# Side-chain requirements at the interface of a nanobody and a STAS domain protein

The target was a STAS domain-containing protein from Ignavibacterium, possibly a single domain of it, with the sequence: MLDFERRMAYGFVIEKVNLSRATIKEAQEFKVLLDEDILRGHTIIIVDLSECEFMDSTFIGVLVVTFKKLVKLGGSLKIVKPGLFANSILNYTGSIEVFEIFDTLNDALSSIKDKKPLREEILN

The starting binder was a nanobody of 116 residues: QLQLVESGGGLVQAGGSMRLSCAASGTFDILAMGWHRQAPGKQRELVAKIIFGRPYYDDSVKGRFTISRDNTKNTVYLQMNSLKVEDTAVYYCAATTFEGFVERYWGQGTQVTVSS

Structure prediction before any mutation:
């Protein structure tokens, strides 16, 4: 299983984190993957942290830098919430105040449902 | 250090309106600003936050409260309408910054009292 899996749904990129512990060891690789998504023209990125139980400040920093890049492009970063311990780290650091966090991937995808062309981009 | 200076607050009748403001001083990369409140004997809870012009509200205040931000002054405002006795609390301004890592800052708090 790859540390990160890239999928497309409804024309939006989903980056699933298959790490129970996402730290400085993996942060640079993830940053490269997110930067590539942006270079390919994706302005809405969903990061699925649902299997992640721990994150350090370096990995959280990658999410913040990516968030800032996407906002400048008129887009957004959407987060599927991590496990309880990692989520408590987001809360303790104040990071939870910055991100749009959803309980499930379907909730994150539904937050974009008001776009008319979204249905025409299904399966692309 | 980021300093948050709150103003507004006080006593108001139920059904009334009040506006809070909070100015951030300093040259920080501020990612989000918002308001939390703490009623006596309860935990501090989020009321509203604003992230790059996008507002988010607790369900208990949706439709009654409006948050806005003046980025040129680094000031956040909370317009509170249709106030209820259960809105009585100390209201704290909060800001979240990123200077190599994420950090949260709090104001000193301002009392809002809603009388029936």
């Amino acid at each position: 299983m790859l540390d990160f899996e890239r999928r497309m749904a409804y024309g939006f990129v989903i980056e699933k984190v298959n790490l129970s512990r996402a730290t400085i060891k993996e942060a640079q690789e993830f940053k490269v993957l997110l930067d590539e998504d942006i270079l390919r023209g994706h302005t809405i990125i969903i990061v699925d942290l649902s299997e992640c139980e721990f994150m350090d400040s370096t990995f959280i920093g990658v999410l913040v830098v990516t968030f800032k890049k996407l906002v400048k492009l008129g887009g957004s970063l959407k987060i599927v919430k991590p496990g309880l311990f990692a989520n408590s780290i987001l809360n303790y650091t104040g990071s939870i105040e910055v991100f749009e966090i959803f309980d499930t991937l379907n909730d994150a995808l539904s937050s974009i449902k008001d776009k008319k062309p979204l249905r025409e981009e299904i399966l692309n | 250090q980021l300093q948050l200076v709150e103003s507004g607050g006080g006593l108001v009748q139920a059904g009334g309106s009040m506006r809070l403001s909070c100015a951030a001083s300093g040259t920080f990369d501020i990612l989000a600003m918002g308001w939390h409140r703490q009623a006596p004997g309860k935990q501090r809870e989020l009321v509203a936050k604003i992230i790059f012009g996008r507002p988010y509200y607790d369900d208990s205040v949706k439709g009654r409260f409006t948050i806005s931000r003046d980025n040129t002054k680094n000031t956040v405002y909370l317009q509170m309408n249709s106030l209820k006795v259960e809105d009585t609390a100390v209201y704290y301004c909060a800001a979240t910054t990123f200077e190599g890592f994420v950090e949260r800052y709090w104001g000193q708090g301002t009392q809002v009292t809603v009388s029936s």

The site comprised a helical stretch of the target from Ser57 to Val71, the loop residues Gly74 and Gly75, and a largely helical segment from Asn91 to Glu100. It combined nonpolar side chains, including Val64, Phe67 and Val98, with the charges of Lys68 and Glu97. All three binding loops of the nanobody (CDR1, CDR2 and CDR3) reached it. Numbering is sequential along each chain and follows no antibody scheme.

All structures and substitution effects were inferred from computational prediction, and none was measured. Each design was made from, and compared with, the best sequence at that point, termed the parent.

## Leu31 in CDR1

The L31F substitution was predicted to weaken binding. In the parent, Leu31 lay against Lys68 and Val98 of the target, whereas the phenylalanine design could not be placed with confidence. A rigid aromatic ring may have fitted this space poorly.

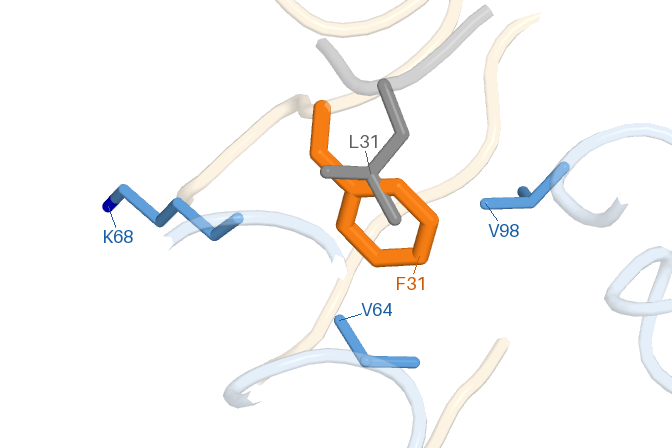
L31F is shown with the old side chain in gray, the new one in orange, and target residues Val64, Lys68 and Val98 in blue. Throughout, dashed lines are the polar contacts of just the one model drawn; a bond that most other predictions lack is treated as absent in the text.

L31V was also predicted to be harmful, and it gave no reliable binding geometry. Valine may have been too short to reach both target residues. Since a larger and a smaller side chain both fared worse, the position seemed to favor the dimensions of leucine.

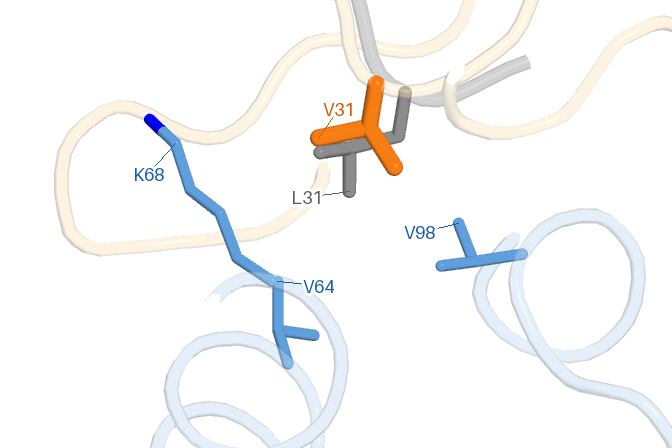
L31V is shown beside target Val64, Lys68 and Val98.

## Arg104 and Phe98 in CDR3

Weaker binding was predicted for R104G. Arg104 had formed a salt bridge with target Glu97, hydrogen-bonded to the backbone of Asn91 and rested against Gly94. Glycine has no side chain to supply such interactions, which may explain why the design had no well-defined position on the target.

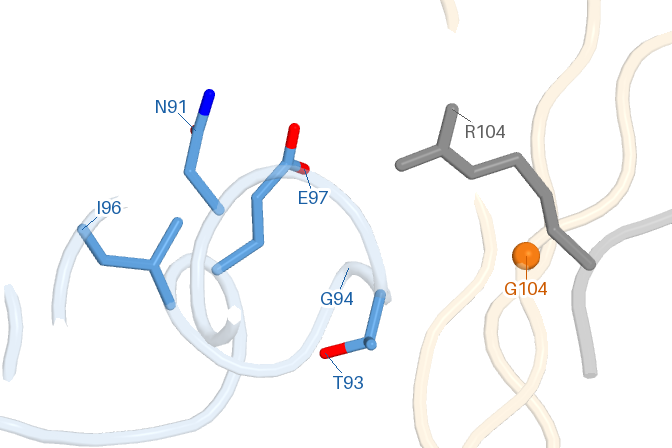
R104G is shown with target Asn91, Gly94 and Glu97.

The F98L design was likewise expected to bind less well. The ring of Phe98 had covered target Gly61, Val64 and Val65, where the glycine leaves room for a broad group to approach the helix. Leucine probably covered this patch less fully, although its complex was too uncertain to confirm this.

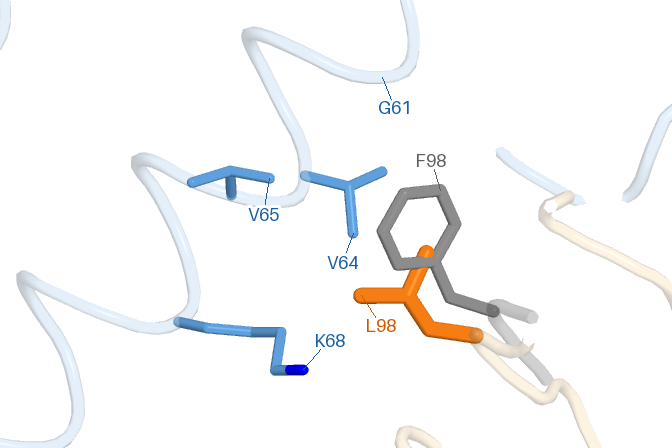
F98L is overlaid on the parent's pose near target Gly61, Val64 and Val65.

## Positions 51 and 54 in CDR2

I51V was predicted to strengthen binding greatly, and this design became the parent. Valine kept the contacts of isoleucine with target Phe67 and Val98 despite being one carbon smaller. The gains appeared in CDR3, where Thr96 now met target Gly94 and Arg104 formed a backbone-to-backbone hydrogen bond with target Thr93. The smaller side chain may have let the nanobody settle more closely against this segment.

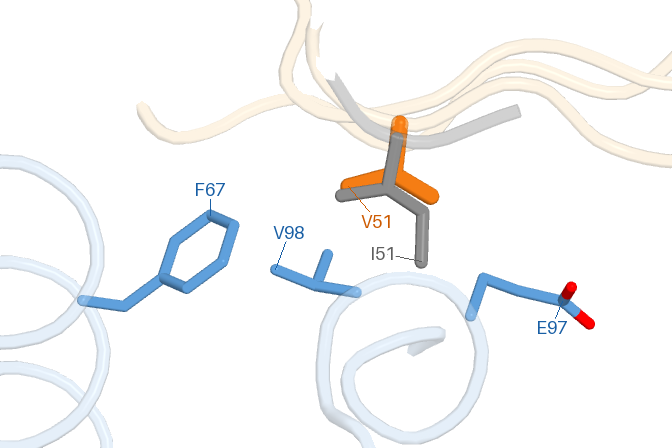
I51V is shown against target Phe67, Glu97 and Val98.

The prediction for R54G was a loss of binding strength. Arg54 only grazed target Glu100 in this parent, and glycine made no consistent contact. So small a change in contacts did not readily explain the result, although glycine may have loosened the loop or removed a longer-range electrostatic attraction.

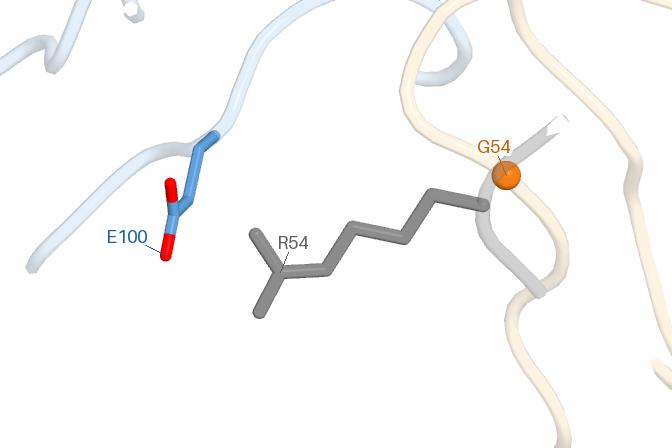
R54G is shown near target Glu100.

## Val102 and the segment around target Ser95

V102Y was predicted to be very harmful. Val102 had sat against target Ser95, and with tyrosine no dependable arrangement of the complex emerged. The large ring may have exceeded the available space.

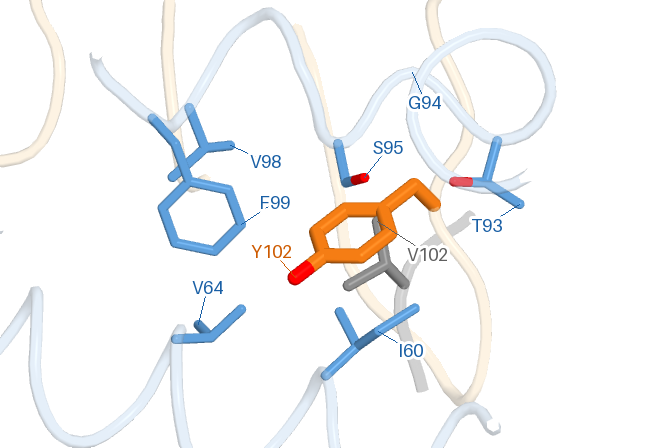
V102Y is shown among target Ile60, Val64, Ser95 and Val98.

V102T, too, sharply weakened predicted binding. The contact with target Ser95 gave way to an uncertain placement of the whole nanobody. Threonine resembles valine in shape but exchanges a methyl group for a hydroxyl, suggesting that nonpolar character mattered as well as size.

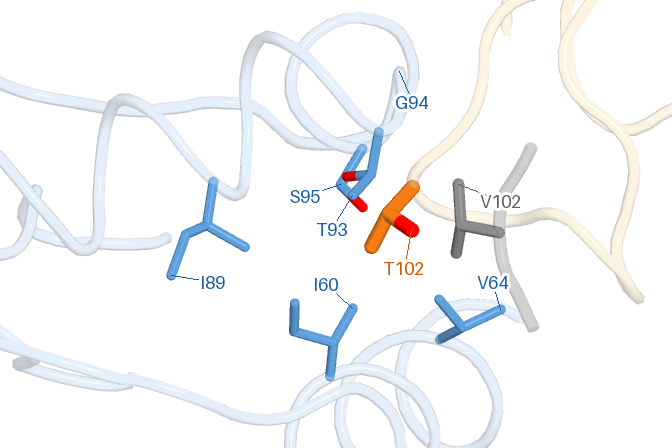
V102T is overlaid on the parent's pose beside target Thr93, Gly94 and Ser95.

## Contacts with target Lys68 and Phe67

D29Y was predicted to weaken binding. The salt bridge from Asp29 to target Lys68 was replaced by a hydrogen bond and packing against the same lysine. Arg54 gained a hydrogen bond to the backbone of target Gly75, but Leu31, Ala32 and Phe98 lost contact with target Lys68, Glu97 and Val65, respectively. The new interactions apparently did not make up for these losses and the missing charge pair.

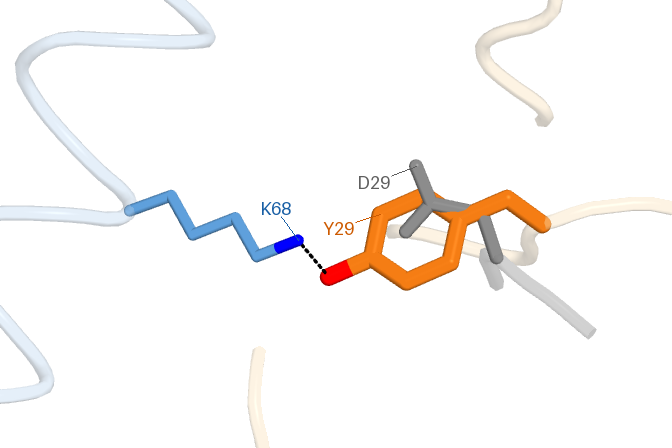
D29Y is shown with target Lys68.

A large loss of binding was predicted for V51W. Valine had fitted against target Phe67 and Val98, whereas the tryptophan design could not be positioned reliably. Together with the advantage of valine over isoleucine, this pointed to limited room at position 51.

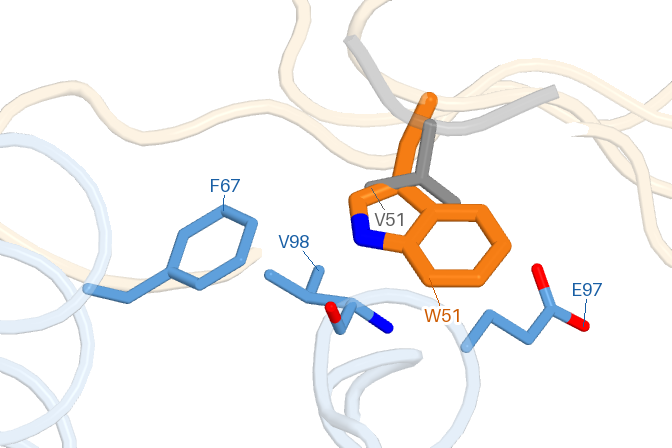
V51W is shown against target Phe67, Glu97 and Val98.

## The nonpolar face of CDR3

V102Q was predicted to weaken binding severely. Glutamine touched target Ser57 instead of Ser95, and the neighboring contacts shifted. Binder Phe101 met target Ile60 and Gly61, while Phe98 exchanged target Gly61 for Lys68. Leu31 lost target Val64, and Arg104 lost its backbone bond to target Thr93. The longer polar side chain appeared to have displaced the loop.

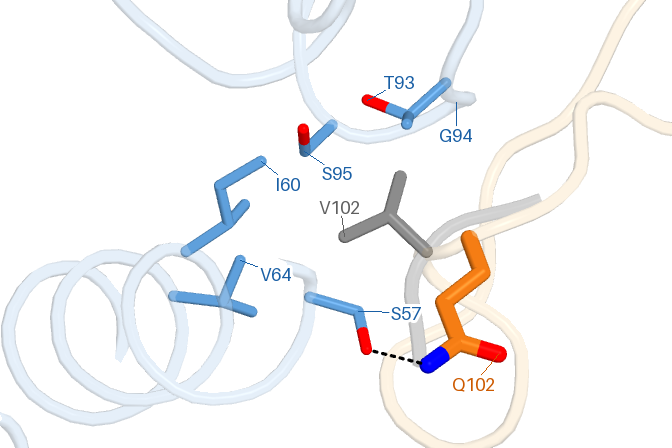
V102Q is shown with target Ser57, Ile60, Thr93 and Ser95.

For F98M the predicted effect was harmful. Methionine preserved the contacts with target Gly61 and Val64 but did not reach Val65. As with leucine, a nonpolar chain seemed an incomplete replacement for the flat ring.

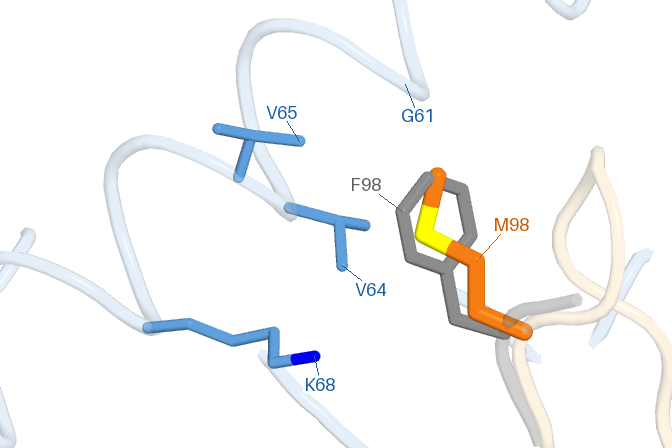
F98M is shown over target Gly61, Val64 and Val65.

The V102L design was expected to bind far more weakly than its parent. No trustworthy pose remained to compare with valine's contact at target Ser95. Leucine is nonpolar but branches one carbon farther from the backbone, so hydrophobicity alone appeared insufficient.

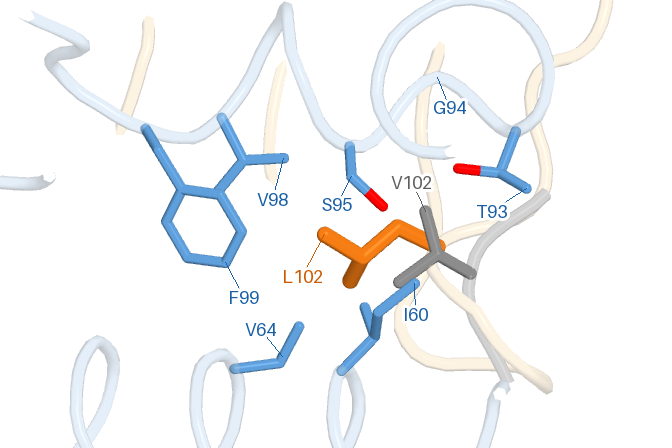
V102L is overlaid on the parent's pose among target Val64, Ser95 and Val98.

V102I was predicted to be helpful and was carried forward alongside I51V. Isoleucine retained the contact with target Ser95 and added one with Val64. Of the replacements tried here, it alone was both nonpolar and branched at the beta carbon, like valine. It probably preserved the original fit while reaching a little farther.

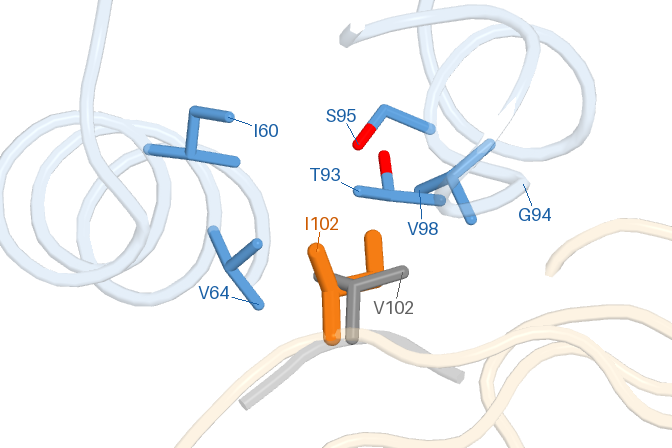
V102I is shown among target Val64, Ser95 and Val98.

## The charged residues of CDR3

R104T caused a steep fall in predicted binding. Threonine only brushed target Thr93, Gly94 and Glu97, giving up the salt bridge to Glu97 and the hydrogen bonds to Asn91 and Thr93. Binder Thr96 also lost its hold on target Gly94, and Ala32 its contact with Glu97. New packing by Phe52, Thr96 and Ile102 apparently could not replace the polar network around the arginine.

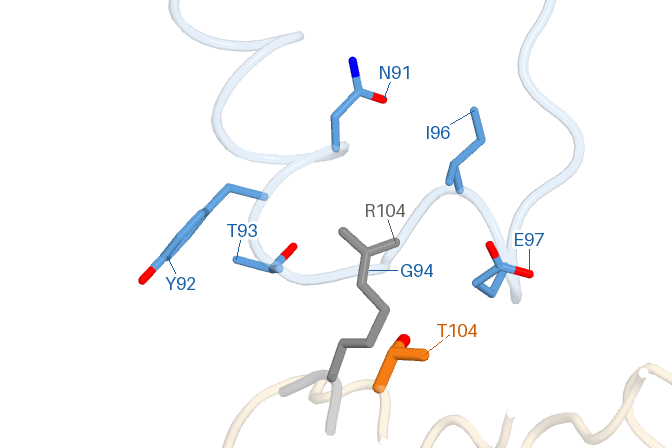
R104T is shown with target Asn91, Thr93, Gly94 and Glu97.

E103Q was predicted to be harmful. Both glutamate and glutamine made only marginal contact with target Thr93, and Arg104 even gained packing against target Glu97. The contacts therefore left this outcome unexplained.

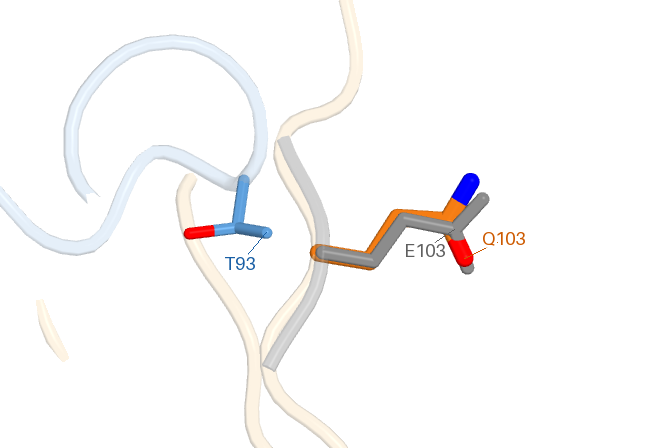
E103Q is shown near target Thr93.

## CDR1 and CDR2 along the helix bearing target Lys68

D29Y, now made in the parent containing Ile102, was predicted to weaken binding greatly. Tyrosine lay against target Lys68 with neither the aspartate's salt bridge nor a hydrogen bond, and Ala32 again lost target Glu97. The results in both backgrounds suggested that this lysine was better served by a negative charge.

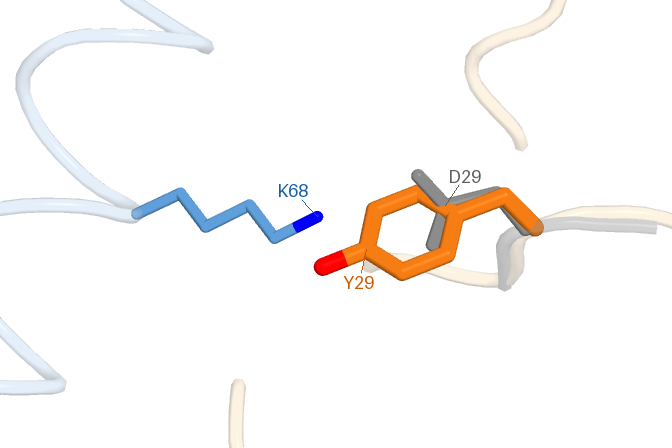
D29Y is shown beside target Lys68.

Stronger binding was predicted for F52L, which was retained. Leucine touched the same target residues as phenylalanine, namely Phe67, Lys68 and Val71. Elsewhere, Ile102 gained contact with target Val98, while Ala32 lost contact with target Glu97. The smaller side chain may have sat more comfortably on the helix, although the contacts did not establish a cause.

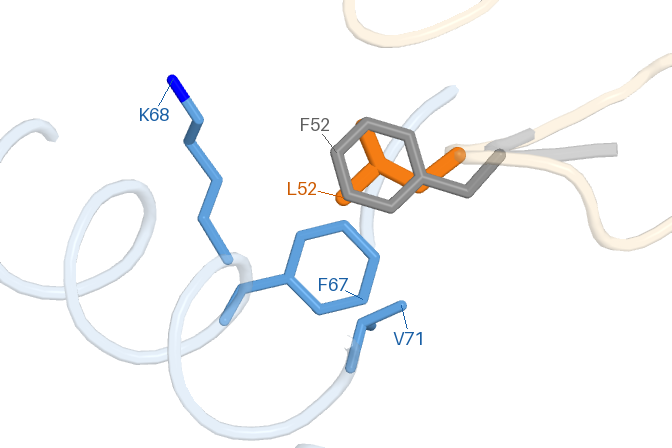
F52L is shown against target Phe67, Lys68 and Val71.

## The interface as a whole

The best design combined I51V, F52L and V102I. Its interface was modelled with confidence, and it was predicted to bind far more strongly than the starting nanobody.

Its sequence was: QLQLVESGGGLVQAGGSMRLSCAASGTFDILAMGWHRQAPGKQRELVAKIVLGRPYYDDSVKGRFTISRDNTKNTVYLQMNSLKVEDTAVYYCAATTFEGFIERYWGQGTQVTVSS

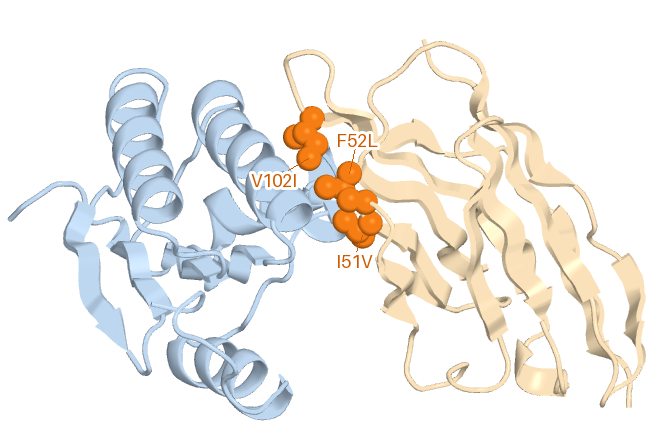
The final complex is shown with the target in pale blue, the binder in pale orange, and the side chains that differ from the start as orange spheres.

Overall, the predictions favored closely sized nonpolar side chains over the target's hydrophobic surface. In CDR1 and CDR2, these were Leu31 against target Val64, Lys68 and Val98, a compact Val51 against Phe67 and Val98, and Leu52 against Phe67, Lys68 and Val71. In CDR3, they were an aromatic Phe98 over target Gly61, Val64 and Val65, and a beta-branched hydrophobic residue at position 102, preferably isoleucine, beside target Ser95.

The favored polar contacts paired Asp29 with target Lys68, and Arg104 with target Glu97 and the nearby backbone. Binder His36, Lys49 and Thr96 added hydrogen bonds but were never varied. Arg54, which bonded to the backbone of target Gly75 in the final model, and Glu103 were both better kept, for less evident reasons. The predictions disfavored removing these charges, adding bulk at position 51, resizing Leu31, replacing the ring of Phe98 with a chain, or placing a polar, aromatic or differently branched residue at position 102.